Shaping a minibinder against bacterial pyridoxamine 5'-phosphate oxidase

The site considered here on bacterial pyridoxamine 5'-phosphate oxidase posed a problem of mixed chemistry. Arginine and lysine side chains lay among polar groups and patches of leucine, valine and alanine, spread over helices, strands and loops. Covering such a surface costs its charged and polar groups some of their water, and a binder has to repay that cost while also fitting the nonpolar parts. All structures described below were computed, and the effects on binding were estimated from them without experimental testing.

The target sequence was: MPFNKMNKWLNEEKELGVAVNSAVLATVSPQGIPHSRVVAIREIKEDSLIFFTQRKTRKVTDLLNNPAASMNFFLALQQRQIVMDGITELLTQEENSLYWNGLPRERQLRFSTYAPISGQPIQSLNELDKRKRELEELFRNKDIPMSDFYCGFRFIPKMFLFYSVGSITFSEVTKFTREKDFWSEQLYSP

The starting minibinder, 64 residues long, was: MFSSLDVIYHKGTELRVRKRSDGTYVAFRVVKLYTEDGEEINVPIVHFDDAEELEEHIFDFLNN

Predicted complex (target, then binder):
């Protein structure tokens, strides 16, 4: 039920002109400190969302220590938000490979250009340009192998908050909470 | 009248105009950005999100 509502809202945003493919991901450090950033959402399944990230990043350290996470889709055209609280699981290497092989070549190159140095100091942006050219030459007329740093997660929501701003009608907040065998639904005052 | 106008220009920038499900209008453009992981994302930039304000800007554009 909440996944159907989420897919409906994302499709309505897409129909206006934006295929929304990113969310803010919030994670928690071992010391309980919140961290957040935007991640690309690769796929929305029946009961989970799939995203990929660079393995050597703060978000991966956080999630491997504490799988709790929150995601926020900001749907600017319809003036909506979808907030999800839940847990994450690492994908297997077989799963990572399947998704890697489904990426366009230019996206494989971009990921691999960042992979060994993501979040690390560099001397200039010319270093990234040089690395990209080196990878393009290295893999000329070859498949680009899956990066060792290509790290997938499955996010499993346990709570949804659907927020809609009412410019003509009242703003609306609907919360879904995962129970053992069903989703409970509750309308809230904004 | 807005239903036939899919695009406007505001300060030299081309904007898309669309009608929301509640009947109000939005004018926006879409840019591609990249996440910290190098993943490509679609980002809308909303310029007008009020039907009255948008109609005033379209009227001003067509008459100036």
């Amino acid at each position: 039920m909440p996944f159907n509502k989420m897919n409906k809202w994302l499709n309505e945003e897409k129909e206006l002109g934006v295929a929304v493919n990113s969310a803010v991901l919030a994670t928690v450090s071992p010391q309980g400190i919140p961290h957040s950033r935007v991640v690309a959402i690769r796929e929305i399944k029946e009961d989970s969302l799939i995203f990929f990230t660079q393995r050597k990043t703060r978000k991966v350290t956080d999630l491997l220590n504490n799988p709790a996470a929150s995601m926020n889709f900001f749907l600017a055209l319809q003036q909506r938000q979808i907030v999800m609280d839940g847990i994450t699981e690492l994908l297997t290497q077989e799963e990572n490979s399947l998704y890697w092989n489904g990426l366009p070549r230019e996206r494989q190159l971009r990921f691999s250009t960042y992979a060994p140095i993501s979040g690390q100091p560099i001397q200039s942006l010319n270093e990234l340009d040089k690395r990209k050219r080196e990878l393009e030459e290295l893999f000329r007329n070859k498949d680009i192998p899956m990066s060792d740093f290509y790290c997938g997660f499955r996010f499993i929501p346990k709570m949804f908050l659907f927020y809609s701003v009412g410019s003509i009608t009242f703003s609306e907040v609907t919360k879904f909470t995962r129970e053992k065998d069903f989703w409970s639904e509750q309308l809230y005052s904004p | 009248m807005f239903s036939s106008l899919d695009v406007i220009y505001h300060k030299g920038t081309e904007l898309r105009v669309r009608k929301r499900s509640d009947g109000t209008y939005v004018a926006f453009r879409v840019v591609k950005l990249y996440t910290e992981d190098g993943e490509e994302i679609n980002v809308p930039i909303v310029h007008f999100d009020d039907a009255e304000e948008l109609e005033e800007h379209i009227f001003d554009f067509l008459n100036n």

Each step mutated the template, meaning the best design up to that point, and the result was compared with it. Target residues are identified as such throughout, and all others belong to the binder.

The first step combined Arg20 to Met, Tyr34 to His and Glu36 to Met. Arg20, in the second strand, hydrogen-bonded to the backbone of target Leu77 and lay against target Gln78 and Gln79. Tyr34, in the third strand, rested on target Arg110, while the loop residue Glu36 touched target Arg37 and formed a salt bridge with target Lys59. Predicted affinity fell. Met20 contacted target Leu16 instead, His34 added a hydrogen bond to target Arg110, and Met36 made only a backbone hydrogen bond to target Ser118. Methionine could replace neither charged group, a plausible cause, although the mutations were not separated.

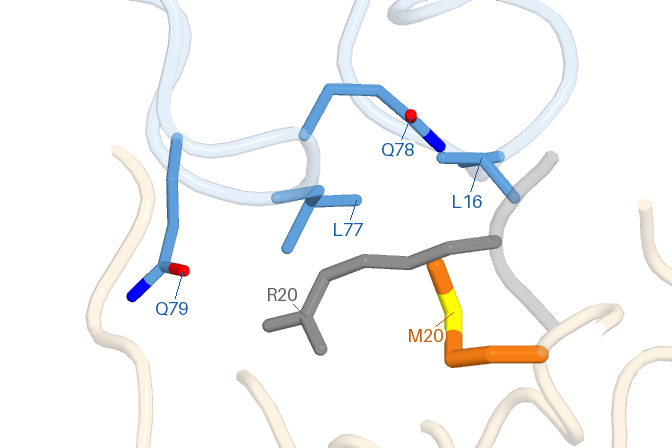
Arg20 to Met near target Leu16, Leu77, Gln78 and Gln79, with the old side chain in gray, the new one in orange and target residues in blue. Dashes in these pictures mark polar contacts in a single prediction; the text follows the consensus of the predictions, so the two can differ.

The next step changed the fourth strand with Asn42 to Ser, Pro44 to Asp and Asp49 to Glu. Asn42 hydrogen-bonded to the backbone of target Ala19 and, through its own backbone, to target Asn21. Pro44 sat against target Val18 and Leu77, and Asp49 only grazed target Gln79. This variant was far less likely to bind, by the model, and could not be placed reliably on the target. A shorter side chain at 42 and a charge against nonpolar residues at 44 were both possible causes.

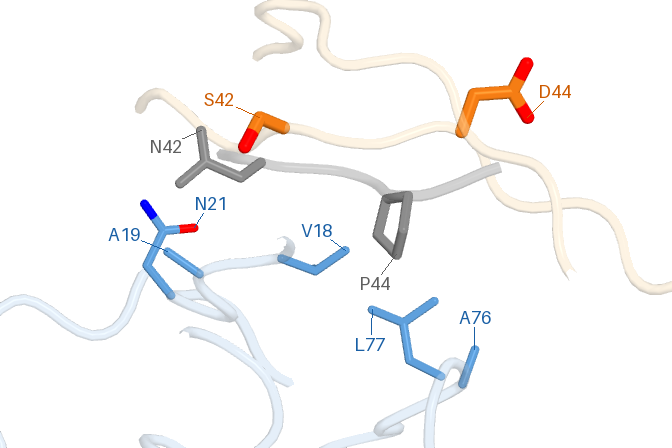
Asn42 to Ser and Pro44 to Asp, with target Val18, Ala19, Asn21, Ala76 and Leu77.

Step three was Arg18 to Tyr, at a second-strand position that leaned on target Leu16. Computed binding went down, and the starting design remained the template. The tyrosine kept the leucine contact, and Val26 and Phe28 gained packing, but Glu39 lost its salt bridge to target Arg107, and Arg20 and Ile41 also gave up contacts. These wider shifts may have outweighed the gains.

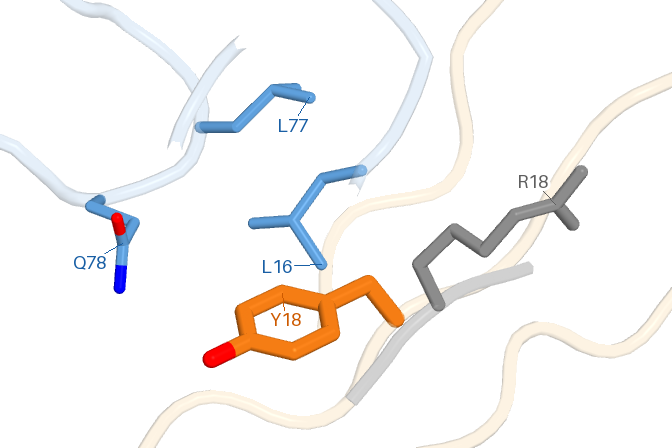
Arg18 to Tyr, with target Leu16, Leu77 and Gln78.

Glu55 to Lys then reversed a charge in the binder's helix, where the glutamate had no lasting contact with the target. Predicted affinity was essentially unchanged. The lysine made no steady contact either, which probably explained the indifference, and it was not kept.

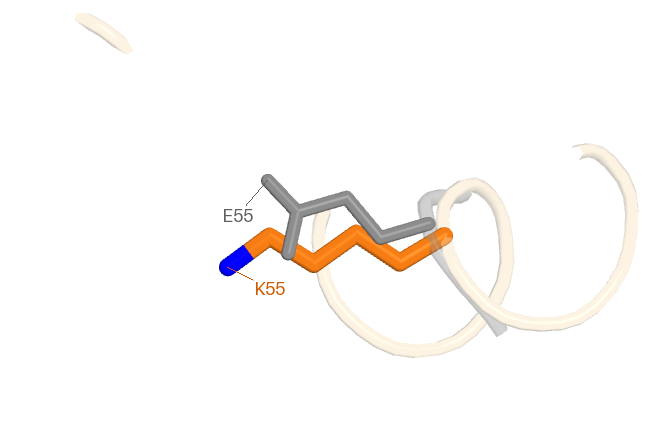
Glu55 to Lys, with no target residue near enough to be drawn.

The fifth step brought together Asp37 to Glu, Gly38 to Ala and Glu39 to Val, where a loop entered the fourth strand. Asp37 hydrogen-bonded to target Thr53 and the backbone of target Gln54, and paired with target Lys59. The Gly38 backbone hydrogen-bonded to target Arg110, while Glu39 touched target Ala40 and paired with target Arg107. The result was expected to be a much weaker binder, and no dependable bound arrangement emerged. A longer acid, a less flexible backbone or the missing charge could each have disturbed this closely fitted segment.

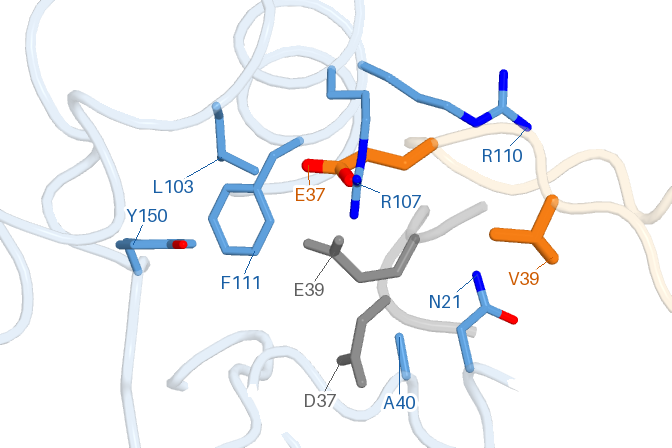
Asp37 to Glu and Glu39 to Val, laid onto the earlier design's pose, with target residues including Asn21, Ala40, Arg107 and Arg110.

Step six, Leu33 to Glu, concerned a third-strand residue with no persistent target contact. Predicted affinity rose, and this variant became the template. Glu33 made no steady contact either, so the contacts did not explain the gain. Added negative charge may have suited the basic site from a distance.

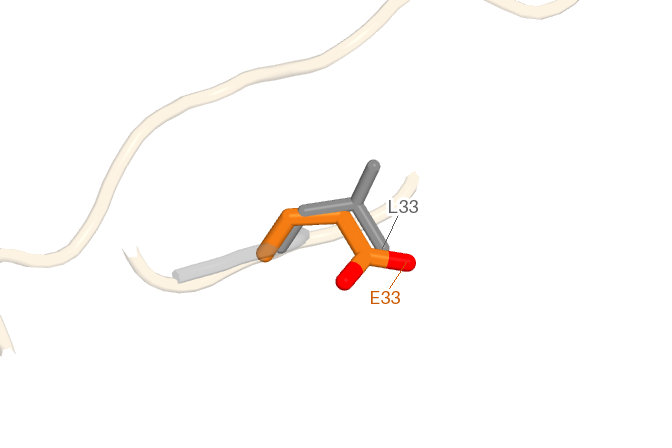
Leu33 to Glu, with no target residue within drawing range.

Tyr34 to His was next tried alone, replacing the ring that rested on target Arg110. Computed binding stayed about level, and the template was retained. Histidine again packed against that arginine and hydrogen-bonded to it, so an extra bond did not guarantee a gain. The result also suggested that the loss in the first step had come from the methionines.

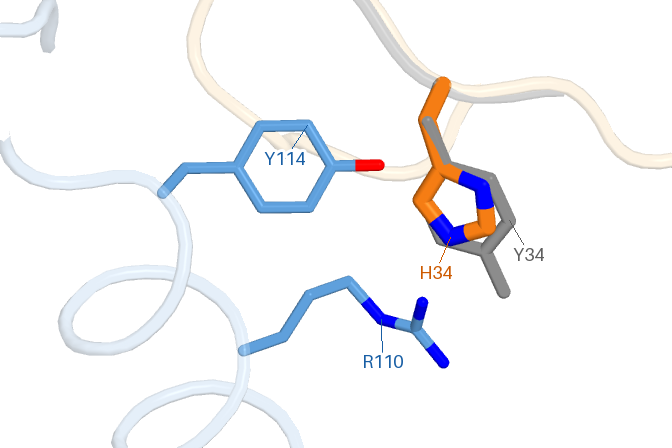
Tyr34 to His, with target Arg110 and Tyr114.

In step eight, Lys19 to Arg altered a second-strand residue that only brushed target Leu16. The variant was about as likely to bind as the template, by the model, and was set aside. Arginine preserved both the charge and the marginal contact, so little had changed chemically.

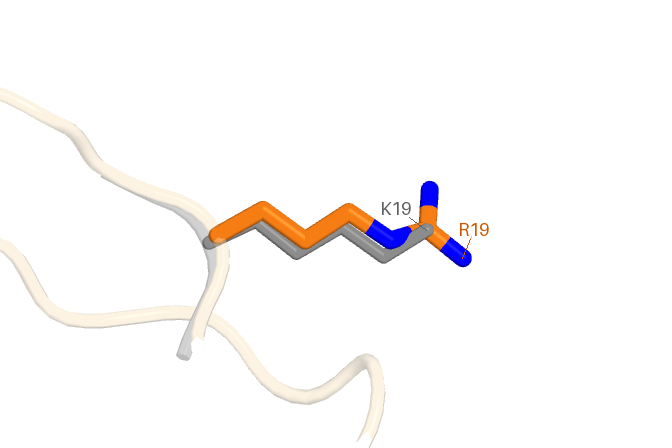
Lys19 to Arg, with no target residue close enough to appear.

Step nine returned to Arg18 to Tyr, now in the presence of Glu33. In this template Arg18 both packed against target Leu16 and hydrogen-bonded to its backbone. The mutation was expected to enhance affinity and was carried forward. Tyr18 preserved both interactions, Phe28 gained contact with target Val18, and Asn42 with target Asn21. Arg20 exchanged its hydrogen bond to target Leu77 for one to target Gln79, and Ser21 lost a backbone bond to target Gln78. An aromatic ring can suit a leucine neighbor, but it had packed there in step three too. The opposite outcomes suggested a dependence on background that the local contacts did not explain.

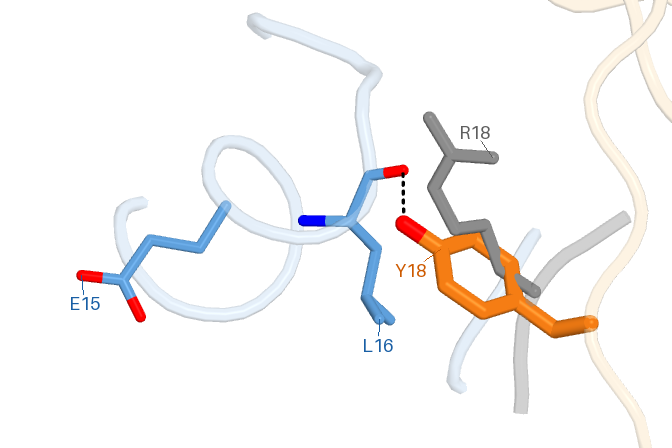
Arg18 to Tyr, with target Glu15 and Leu16.

The tenth step joined Arg20 to His, Glu36 to Met and Phe48 to Trp. Arg20 hydrogen-bonded to target Gln79, Phe48 in the fourth strand lay against the same glutamine, and Glu36 touched target Arg37 and paired with target Lys59. Predicted affinity fell sharply. His20 scarcely reached the target, Trp48 had no steady contact, and Met36 again offered only a backbone bond to target Ser118. Losing the salt bridge and the hold on the glutamine together was the likely cause.

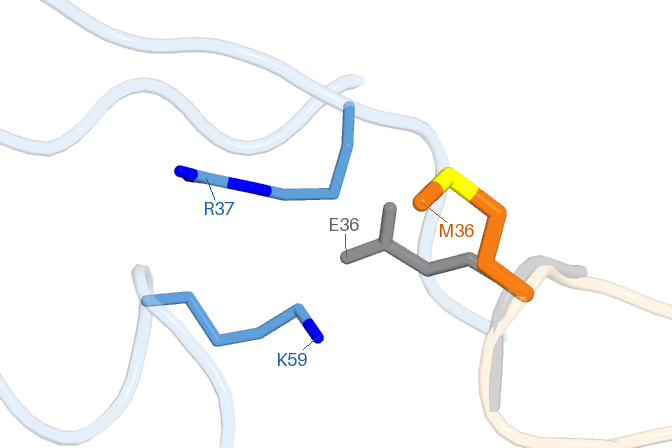
Glu36 to Met, with target Arg37 and Lys59.

Tyr34 to Leu followed, placing an aliphatic side chain where the tyrosine met target Arg110. No appreciable change in affinity was predicted, so the template stood. Leu34 packed against both target Arg110 and Tyr114, and Glu40 switched its salt bridge from target Arg107 to Arg110. Since tyrosine, histidine and leucine all served, the position appeared to accept varied side chains able to lie along the arginine.

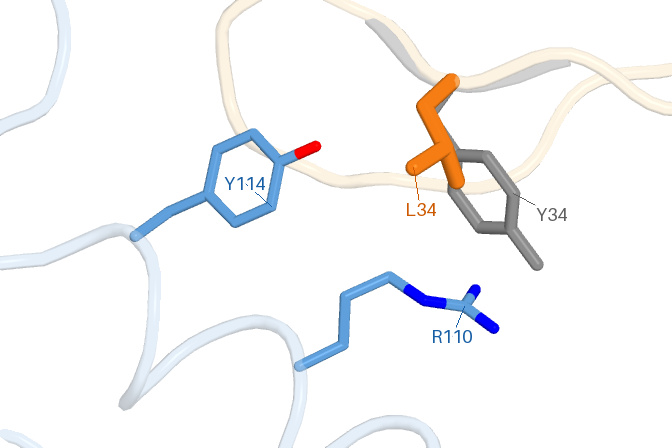
Tyr34 to Leu, with target Arg110 and Tyr114.

Step twelve comprised Val26 to Ile, Val30 to Ala and Glu36 to His. In the third strand, Val26 lightly touched target Leu77 and Val30 skimmed target Gly17 and Val18, while Glu36 held its contacts with target Arg37 and Lys59. Computed binding went down steeply. Ile26 packed more fully on the leucine and Ala30 remained marginal, but His36, like methionine before it, kept only a backbone bond to target Ser118. Phe2, Arg20 and Asn42 also lost contacts. The missing salt bridge was a recurring suspect, although Glu36 was never mutated alone.

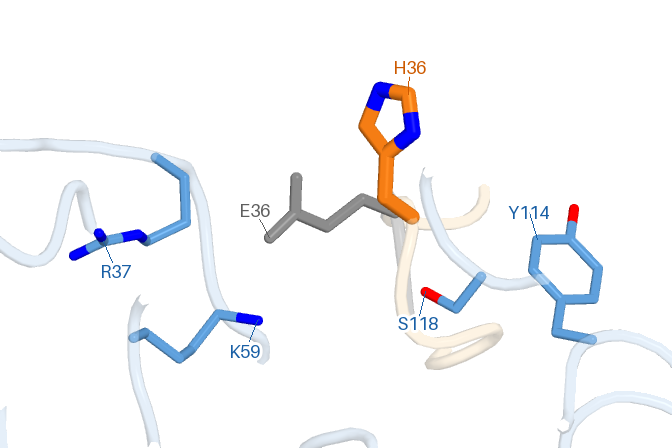
Glu36 to His, with target Arg37, Lys59, Tyr114 and Ser118.

Asp37 to His made up step thirteen, at the loop residue that hydrogen-bonded to target Thr53 and Gln54 and paired with target Lys59. This single mutation was expected to reduce affinity greatly. The model found no convincing placement for the binder. A bulkier, largely neutral ring presumably could not reproduce the bonds of a compact carboxylate. The result in step five, where glutamate had been one of the mutations, was compatible with a need for short reach as well as charge.

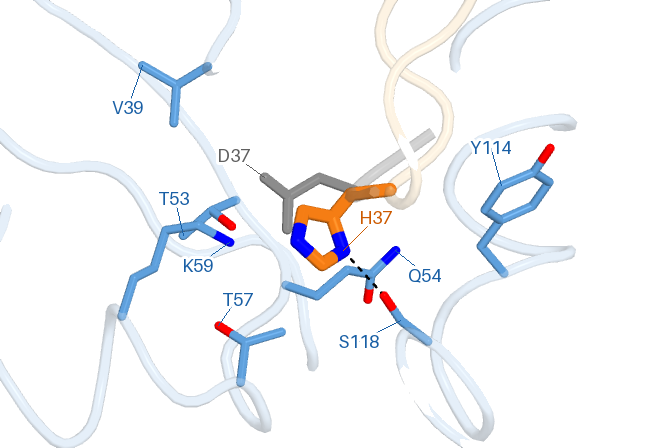
Asp37 to His, with target residues including Thr53, Gln54, Thr57 and Lys59.

In step fourteen, Phe48 to Lys replaced the ring lying against target Gln79. The variant was expected to be a weaker binder. Lys48 made no steady contact, and although Arg20 regained interactions with target Leu77 and Gln79, Tyr18, Phe28 and Val46 each lost contacts. Because tryptophan had also failed to engage here, the size and shape of phenylalanine seemed to matter, perhaps by supporting neighboring packing.

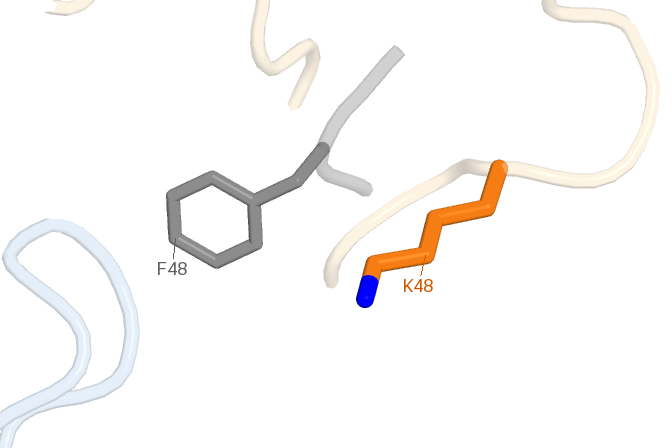
Phe48 to Lys, with the old binder laid onto the new pose and no target residue near enough to be drawn.

Step fifteen combined Ser4 to Leu, Tyr34 to Leu and Asn64 to Ser. Neither Ser4, in the first strand, nor the terminal Asn64 had a steady target contact, while Tyr34 rested on target Arg110. Computed binding went up, and all three mutations entered the template. Leu34 again reached target Tyr114 as well as Arg110, whereas Leu4 and Ser64 made no lasting contact. Leu34 alone had been neutral, so the gain probably involved the other mutations or the combination, in a way the contacts did not reveal.

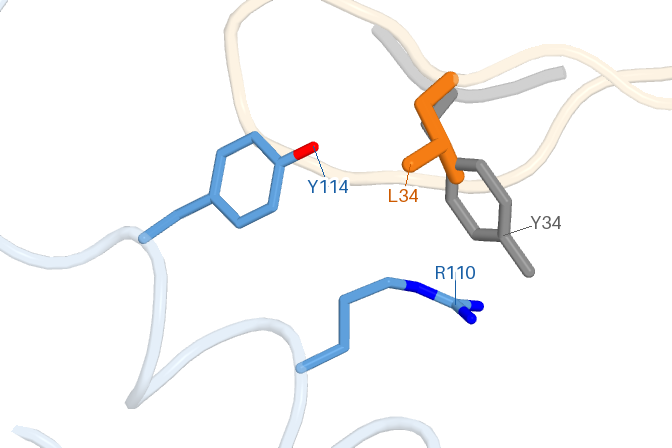
Tyr34 to Leu, with target Arg110 and Tyr114.

Arg16 to Lys then changed a second-strand residue that only grazed target Glu15, Leu16 and Gly17. Predicted affinity held steady, and the mutation was not adopted. Lysine still brushed the leucine and glycine, as might be expected of a conservative exchange at the edge of an interface.

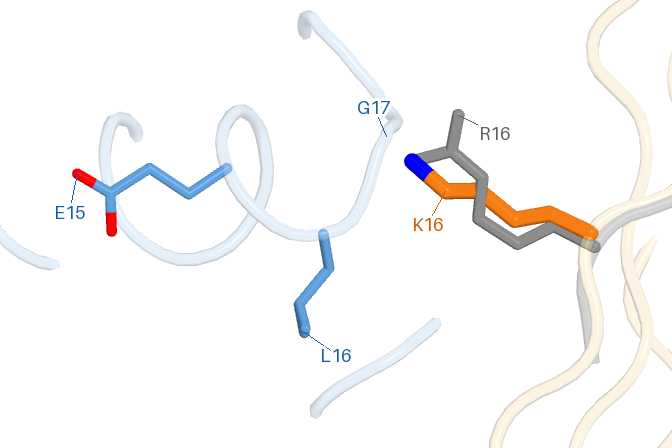
Arg16 to Lys, with target Glu15, Leu16 and Gly17.

The best design was therefore that of step fifteen, carrying Ser4 to Leu, Arg18 to Tyr, Leu33 to Glu, Tyr34 to Leu and Asn64 to Ser. Its interface was modeled with confidence, and it was expected to be a much stronger binder than the starting design.

Its sequence was: MFSLLDVIYHKGTELRVYKRSDGTYVAFRVVKELTEDGEEINVPIVHFDDAEELEEHIFDFLNS

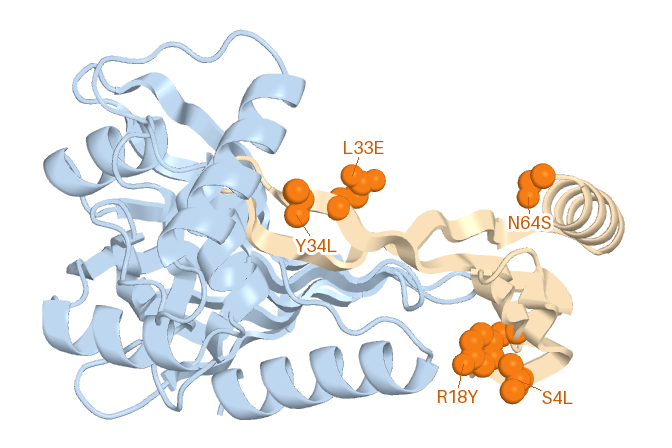
The final complex, with the target in pale blue, the binder in pale orange and the side chains that differed from the start as orange spheres.

Taken together, the predictions favored an acidic loop facing target Lys59. The clearest requirement was Asp37, which also hydrogen-bonded to target Thr53 and Gln54, with less direct evidence for Glu36. The following strand continued the polar fit, with the Gly38 backbone meeting target Arg110, Glu40 pairing with target Arg107, and Asn42 bonding to target Ala19 and Asn21. Around these lay packing contacts, from Phe2 and Tyr18 on target Leu16, Phe28, Pro44 and Val46 across target Val18 and Leu77, and Thr35 and Ile41 along target Val38 to Ala40. Target Gln79 was best served by a long hydrogen-bond donor at 20 and phenylalanine at 48.

The models tolerated several side chains at 34, conservative exchanges at 16 and 19 and a charge reversal at 55, and they favored glutamate at 33, with tyrosine at 18 only in its presence. They argued against histidine at 37 and lysine at 48 and, on the weaker evidence of combined mutations, against removing the acid at 36, replacing Arg20, altering Gly38 and Glu39, or shortening Asn42 while placing a charge at 44.